A phenylalanine on a helix, set among loops rich in glycine and aspartate, marked the site at which an antibody Fv was modelled against its target, an FeS cluster biogenesis domain-containing protein. All structures and effects on binding described here were predicted by computation, and none was measured in a laboratory.

Target sequence: MLNLHVTPSMQQLMADKRLSDRPLLLITDDGGGRYSLSGGACTIGAKFSLIVLTAPDARYPLSIQNDADWSLKTSDYDAAFMGPGLVLDYKNHQIQLRDNAGLLDSAVEIADGAAVLAAFNQGIVAKGESC

Starting design: VH: EVQLVESGGGLVQPGRSLRLSCTASGFSIKKGLMSWVRQAPGKGLEWVAEIENEANNYHTEYAESVKGRFTISRDDSKSIVYLQMNSLRTEDTALYYCTRVAKRLSQDGETPYYYMIVWGKGTTVTVSS VL: DIQMTQSPSSVSASVGDRVTITCRASQSVNKYVNWYQQKPGKAPKLLIYAANILQSGVPSRFSGSGSGTDFTLTISSLQPEDFASYFCQQGYVLPFTFGGGTKVEME

A model of the two together, with the target as the first chain:
């Protein structure tokens, strides 16, 4: 079971954007699902995104327990890339995701799920920013 | 459901060629470091070859035992990884697994490390007279 | 190449036993040793990466430790489904090398 610590700065960022009450996904760019972004030319591991939804999506059934009381979910595949001790932190205008085994992504992107889904339905993979 | 499924194995004589295919479903290989690992009958596991993603210029590496004879390649649009095996030898007899390799960084962001996070079911290659 | 020496090659054990498997690298691999389980007739499955991090879905009775050259996998209370072969692997420098394996069998 995944547990995420959301630092106070990261909680504040989501509150300032009025996104804390939205259904959220934490996923990788190669998960193959409708909300998976296409990462850029970064040479480091999987690229992660925080996807803001209008409604929960049954294709992402796995809950991520967290100390920010977010409705946060993922898939079994995406979860395989995340270990224990997850921390999501906002610093220096970037969102960093780490676990006990090291850095996962130093530039996590917040993306609007409706916009990503619109690109997917047109046969375009929505691109996330990368390193 | 995440799967890797290998095909193309069989019985061949020494000196002949085979091409293995590995088809991914339930995830995209486009960003993945992909590899082949083999297991000779009753023996342990041996890393054989790997191929990087497009961002890393599809860089390949080979075990010394297969270098010059085997070629790994990929078709990301079809989600397939290939292993072309030429000049096969009896010691190449093994169950061949396709793997998705996870690449991670240490806490300080400077040291990469790797593990095989997804394994296929394997395809058997038997090289004998 | 970094050689991974795994011991023992086999263990006869009963349900409920504590099983310890060791793996020694010929030179330092920091903490970047992985452990895989392979049940008869099946593909390997990742159990542990980076010496001591359990992969998602792996039961807590499995644990790993070590750094540098000496590493261990421990099963705290063996279950019927744990009778399998276990392989260590260094994931630090190419070529990625595996230990010779340990077969855990029912006594």

Antibody residues are labelled HC (heavy chain) or LC (light chain) and numbered sequentially along each chain. At the start, CDR-H1 lay against target Asp30 and Tyr77, while CDR-H3 reached the phenylalanine, target Phe81, and the stretch from target Arg98 to Leu104. The light chain contributed through CDR-L2 and the adjoining framework. Each candidate was made from, and compared with, the best design so far, termed the template.

## Candidate 1

The variant with HC Tyr113 to Val and LC Tyr49 to Glu was predicted to bind far worse. Both tyrosines had met target Ala101, HC Tyr113 by a hydrogen bond to its backbone and LC Tyr49 by packing. No reliable complex emerged, perhaps because both rings were removed and an acid was placed near target Asp99.

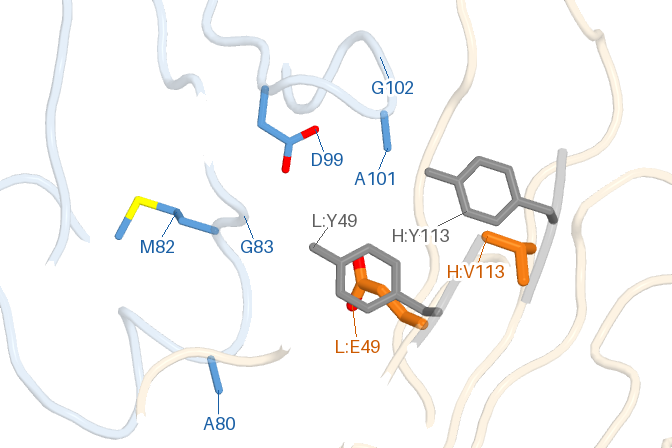
LC Tyr49 to Glu and HC Tyr113 to Val near target Asp99 and Ala101, with old side chains gray, new ones orange and target residues blue. Here and below, any dashes link polar atoms that lie close in one sampled model; the text goes by what most predictions agree on, which may be fewer bonds.

## Candidate 2

Owing to HC Asp108 to Pro and LC Tyr49 to Val, the modelled complex weakened greatly and lost its defined arrangement. HC Asp108 had made no lasting contact, but proline may have constrained CDR-H3. In the framework, valine may have been too short to reach target Ala101.

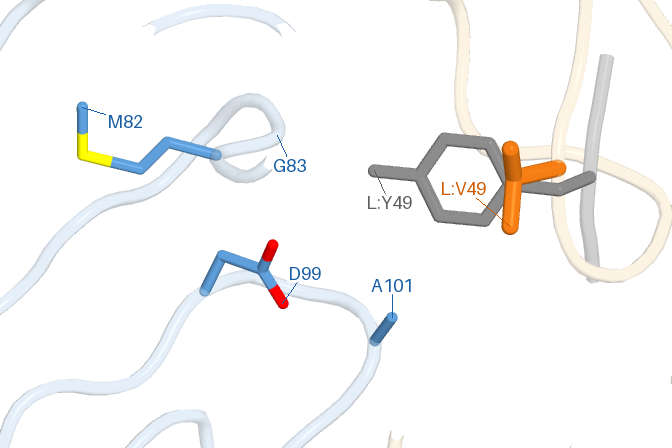
LC Tyr49 to Val near target Met82, Gly83 and Ala101.

## Candidate 3

With HC Leu105 to Tyr and HC Thr111 to Val, the antibody was predicted to associate more readily, and it became the template. HC Tyr105 kept the main-chain hydrogen bond with target Leu103 but lacked the leucine's contact with target Ile44 in this model. HC position 111, also in CDR-H3, made no consistent contact before or after. The contacts did not explain the gain.

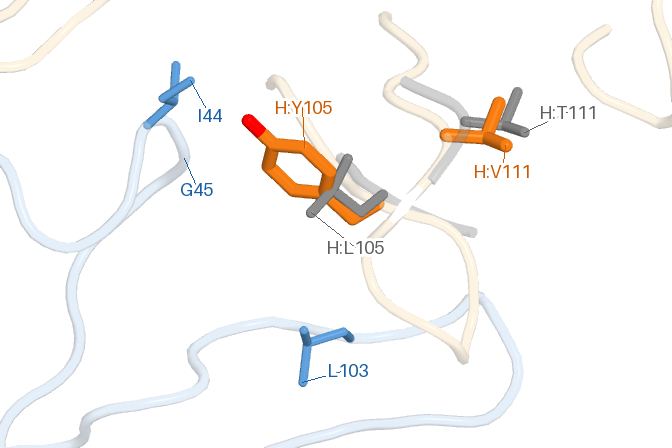
HC Leu105 to Tyr and HC Thr111 to Val, shown with target Ile44, Gly45 and Leu103.

## Candidate 4

HC Phe27 to Pro with HC Ile117 to Arg was expected to weaken the complex severely. HC Phe27 had rested against target Tyr77, and HC Ile117 against target Ala80 and Phe81. The variant could not be placed with confidence, plausibly because this hydrophobic helical patch lost an aromatic partner and was offered a charge.

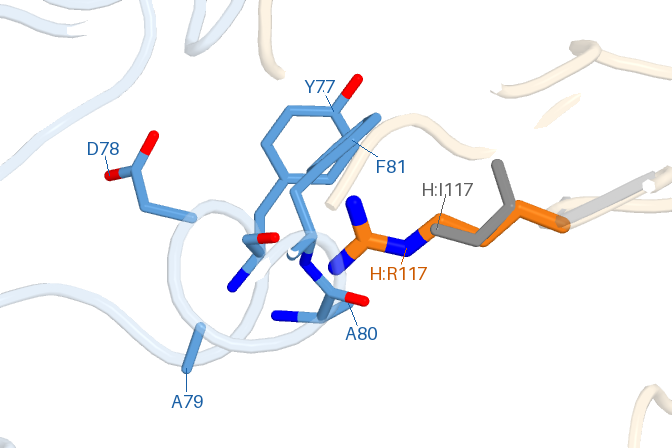
HC Ile117 to Arg, overlaid on the template's pose, near target Tyr77, Ala80 and Phe81.

## Candidate 5

In this binder, HC Ser28 to Gln and HC Arg104 to Leu sharply reduced predicted binding, leaving its orientation uncertain. HC Ser28 had shared a backbone hydrogen bond with target Asp30. In CDR-H3, HC Arg104 had formed a salt bridge with target Asp99, bonded to the backbone of target Gly102 and lain against target Leu104. Leucine could offer a nonpolar surface, but no charge to pair with the aspartate.

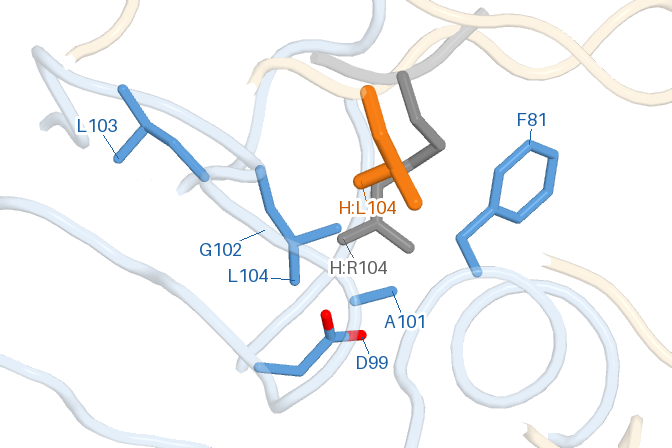
HC Arg104 to Leu near target Asp99, Gly102 and Leu104.

## Candidate 6

For HC Arg100 to Tyr with LC Tyr49 to Val, the prediction pointed to a large loss in affinity, with no dependable binding geometry. HC Arg100 had paired with target Asp30 and contacted target Phe81, while LC Tyr49 had met target Ala101. Every candidate lacking LC Tyr49 had now fared badly, which cast suspicion on its removal without isolating it.

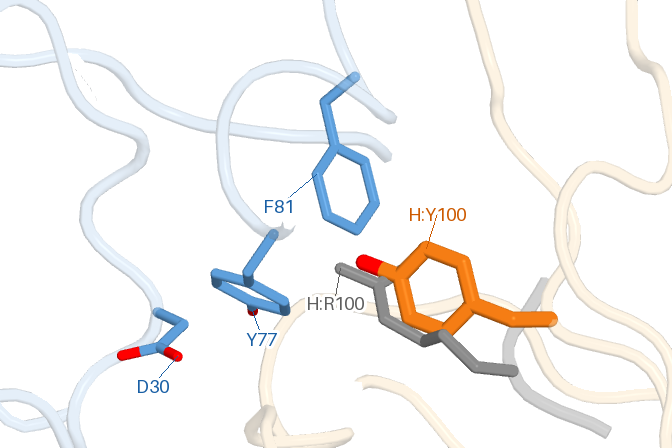
HC Arg100 to Tyr near target Asp30, Tyr77 and Phe81.

## Candidate 7

The variant carrying HC Arg104 to Leu and LC Ala50 to Phe was computed to bind far worse, and its placement was unresolved. The charge facing target Asp99 was again removed. LC Ala50 had made no regular contact, though a bulky ring there may have crowded CDR-L2.

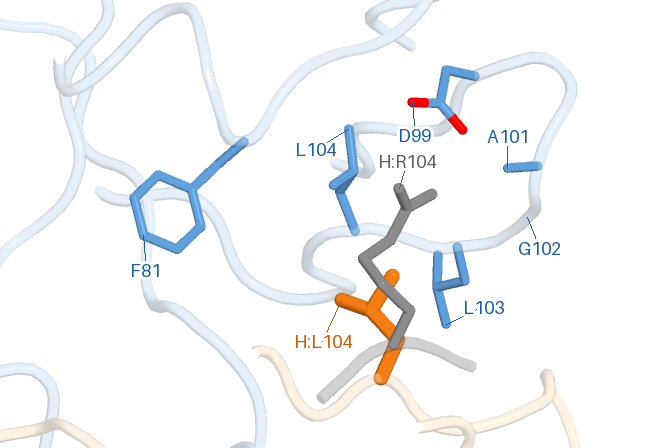
HC Arg104 to Leu, superposed on the template's pose, near target Phe81, Asp99 and Leu104.

## Candidate 8

Owing to HC Pro112 to Leu and HC Tyr113 to Phe, the predicted complex strengthened, and both substitutions entered the template. HC Leu112 grazed target Ala101 and Gly102, where proline had made no stable contact. Lacking the hydroxyl, HC Phe113 exchanged a hydrogen bond to the backbone of target Ala101 for packing against that residue, suggesting that this small loop suited nonpolar cover.

Nearby, HC Ala102 gained contact with target Phe81, and the hydrogen bond from HC Arg104 moved from the backbone of target Gly102 to that of Phe81. HC Lys103 lost contact with target Ile44, and HC Gln107 its bond to the backbone of target Asp99. Neither substitution could be credited alone.

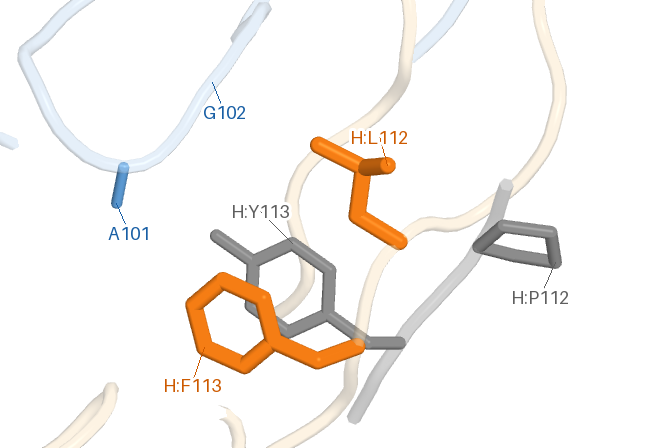
HC Tyr113 to Phe and HC Pro112 to Leu beside target Ala101 and Gly102.

## Candidate 9

HC Phe27 to Asn with HC Arg104 to Leu was expected to destabilize the complex greatly. No trustworthy structure resulted. The pair removed both the ring against target Tyr77 and the salt bridge to target Asp99, so two separate parts of the interface probably suffered.

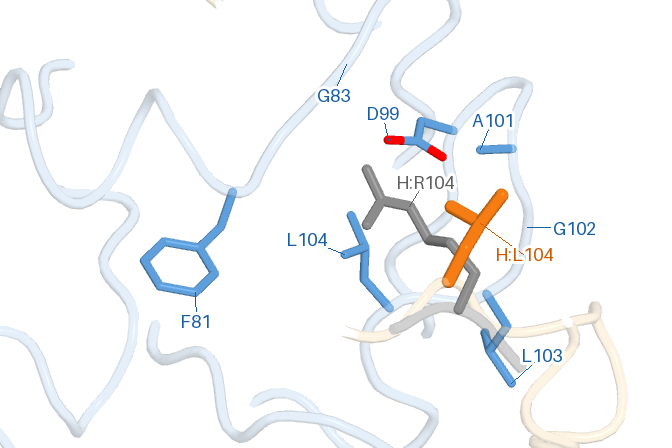
HC Arg104 to Leu, laid onto the template's pose, near target Phe81, Asp99 and Ala101.

## Candidate 10

Here, HC Arg104 to His and HC Gln107 to Leu greatly reduced computed binding. Histidine still contacted target Ala101, Gly102 and Leu104, but a hydrogen bond replaced the salt bridge with target Asp99, and the bond to the backbone of target Phe81 disappeared. HC Gln107 had by then only brushed target Gln96, Arg98 and Leu103, and leucine brushed only the first. This suggested that the shorter, largely neutral histidine could not stand in for arginine.

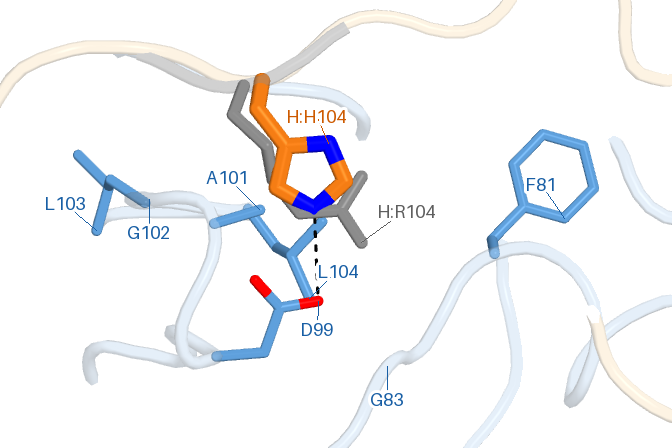
HC Arg104 to His near target Phe81, Asp99 and Leu104.

## Candidate 11

For HC Arg100 to Tyr with LC Ile53 to Met, the prediction indicated a gain in affinity, and the pair was carried forward. HC Tyr100 gave up the salt bridge with target Asp30 but stayed against target Phe81. In CDR-L2, the longer, flexible methionine kept the isoleucine's contacts with target Pro84 and Ala101 and added Gly83, Asp99 and Asn100. HC Ser28 gained hydrogen bonding with target Asp30 and HC Lys30 met target Gly31, while HC Ala102 and HC Arg104 lost their links to target Phe81.

Because HC Tyr100 was accommodated here, LC Tyr49 to Val became the likelier cause of the loss in candidate 6, although the templates differed.

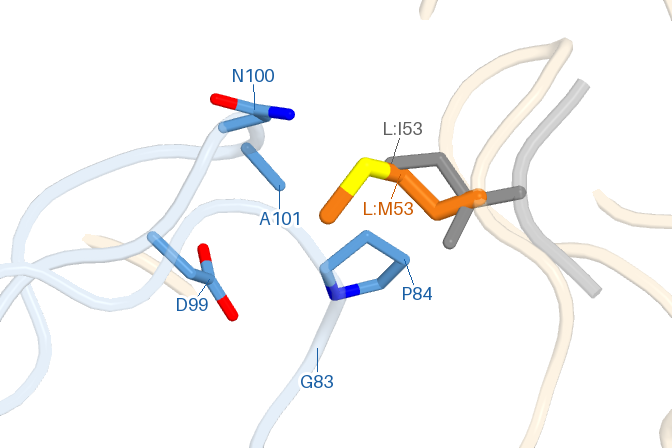
LC Ile53 to Met near target Gly83, Pro84, Asp99, Asn100 and Ala101.

## Candidate 12

The variant with HC Ser28 to Asn and HC Arg104 to His was predicted to bind far worse and had no well-defined position on the target. The serine had hydrogen-bonded with target Asp30 and the arginine had paired with target Asp99, so contacts with both acids may have been disturbed.

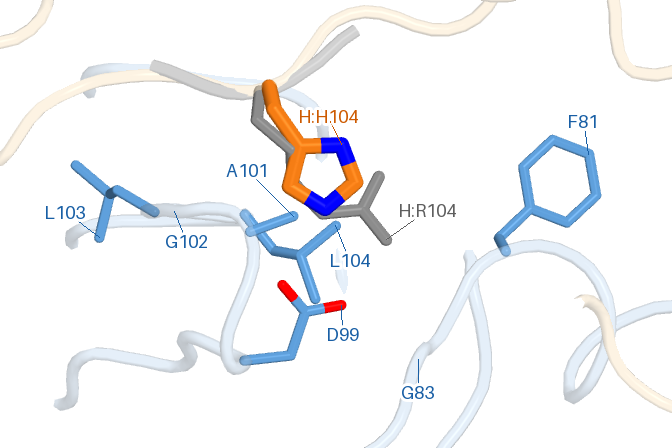
HC Arg104 to His, overlaid on the template's pose, near target Asp99, Ala101 and Gly102.

## Candidate 13

Owing to HC Gln107 to Met and HC Gly109 to Phe, the modelled complex became much weaker and its geometry doubtful. Methionine lacked the amide that had hydrogen-bonded to target Gln96 in this template. HC Gly109 had only skimmed target Ile44, and a large ring may have crowded that spot or restricted the bend of CDR-H3.

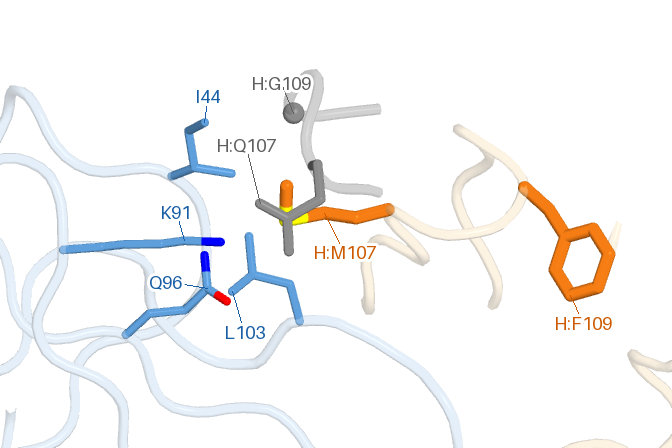
HC Gln107 to Met and HC Gly109 to Phe, overlaid on the template's pose, near target Ile44 and Gln96.

## Candidate 14

With HC Lys31 to Val and HC Tyr105 to Ser, the antibody was predicted to associate less readily than the template. The CDR-H1 lysine had made a salt bridge with target Asp29 and hydrogen bonds to the backbones of target Asp30 and Leu37, whereas valine merely lay against target Asp30 and Gly40. Serine kept the main-chain bond with target Leu103 but lost the packing that tyrosine had by then acquired with target Ile44, Gly45 and Leu103. HC Arg104 also packed less extensively, and regained contacts with target Ile44 and Gly102 apparently did not compensate.

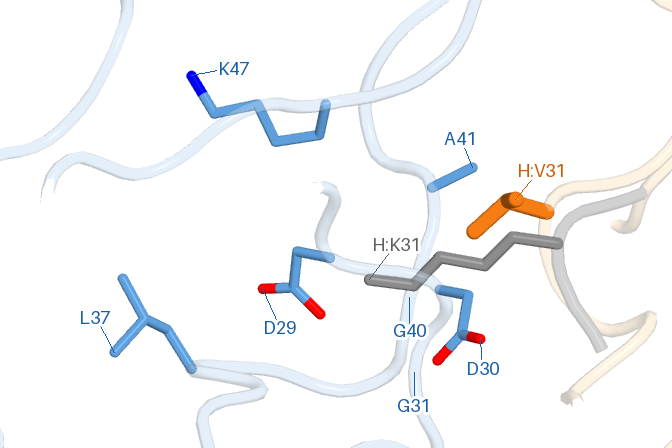
HC Lys31 to Val near target Asp29, Asp30, Leu37 and Gly40.

## Candidate 15

HC Ser28 to Thr with HC Arg104 to Gly was expected to weaken the complex drastically, and no credible arrangement was found. Threonine preserved a hydroxyl near target Asp30, but glycine removed the whole side chain that had stretched between target Asp99 and Leu104, making it the more plausible cause.

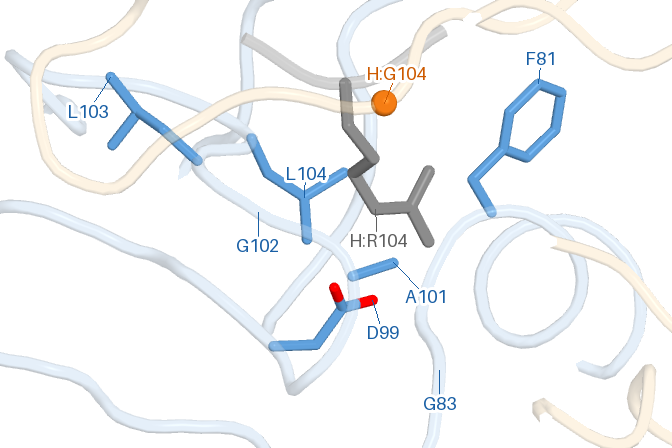
HC Arg104 to Gly, superposed on the template's pose, near target Asp99 and Leu104.

## Candidate 16

In this antibody, HC Tyr105 to Val and HC Tyr115 to Arg steeply reduced predicted binding and left the complex ill defined. Valine may have covered target Ile44, Gly45 and Leu103 less well than the ring. HC Tyr115 had touched target Phe81 only lightly, but a charge there may have upset that nonpolar patch or the shape of CDR-H3.

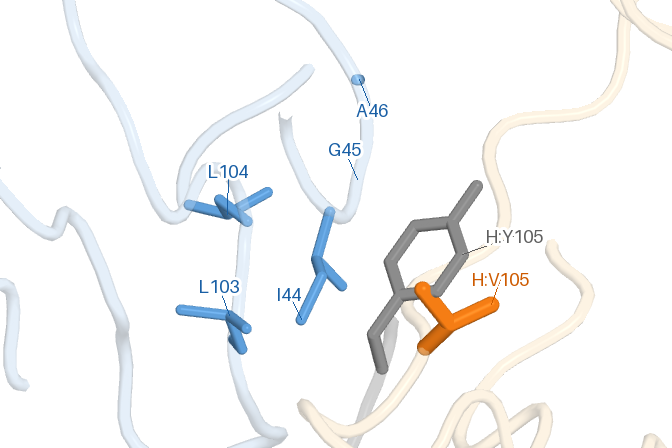
HC Tyr105 to Val, laid onto the template's pose, near target Ile44, Gly45 and Leu103.

## Candidate 17

For HC Lys31 to Gly with HC Tyr105 to Pro, the prediction was a loss in affinity. Glycine retained only the main-chain bond with target Asp30. Proline, which has no backbone amide hydrogen to donate, lost the bond with target Leu103 and made no persistent contact. The antibody shifted, bringing LC Ser56 against target Ala79 while HC Ser28 and HC Arg104 each lost some contacts.

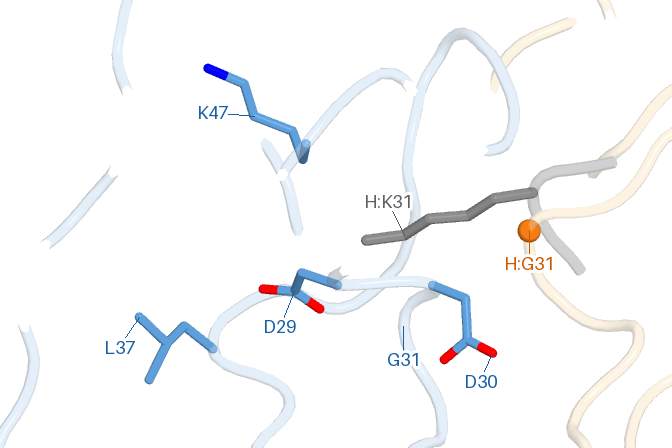
HC Lys31 to Gly near target Asp29, Asp30 and Leu37.

## The resulting design

Candidate 11 was the best overall and was predicted to bind far better than the start. It carried HC Arg100 to Tyr, HC Leu105 to Tyr, HC Thr111 to Val, HC Pro112 to Leu, HC Tyr113 to Phe and LC Ile53 to Met.

Final design: VH: EVQLVESGGGLVQPGRSLRLSCTASGFSIKKGLMSWVRQAPGKGLEWVAEIENEANNYHTEYAESVKGRFTISRDDSKSIVYLQMNSLRTEDTALYYCTYVAKRYSQDGEVLFYYMIVWGKGTTVTVSS VL: DIQMTQSPSSVSASVGDRVTITCRASQSVNKYVNWYQQKPGKAPKLLIYAANMLQSGVPSRFSGSGSGTDFTLTISSLQPEDFASYFCQQGYVLPFTFGGGTKVEME

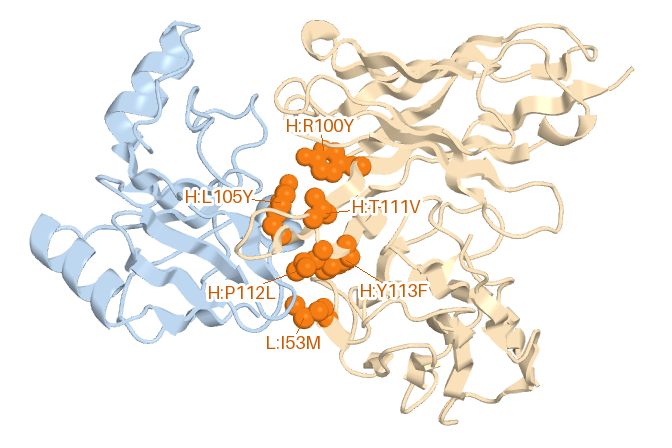
The whole final complex, with the target pale blue, the antibody pale orange and side chains that differ from the start as orange spheres.

Since substitutions came in pairs, preferences at single positions remained inferences. The predictions most consistently favored arginine at HC 104, opposite target Asp99, as every candidate with leucine, histidine or glycine there fared far worse. At the acidic loop of target Asp29 and Asp30, they favored lysine at HC 31 and a small serine at HC 28, although the salt bridge from HC 100 proved dispensable.

Around these polar anchors, the predictions favored aromatic and nonpolar side chains. HC Phe27, HC Tyr100 and HC Ile117 covered the helical patch of target Tyr77, Ala80 and Phe81, while HC Phe113 and LC Met53 covered target Ala101. HC Tyr105 combined a ring against target Ile44 with a backbone bond to target Leu103, and HC Gln107 offered an amide to target Gln96. The predictions disfavored designs that replaced LC Tyr49, put proline or a small residue at HC 105, brought arginine to HC 115 or HC 117, or removed the long, positive side chains facing target Asp29 and Asp99.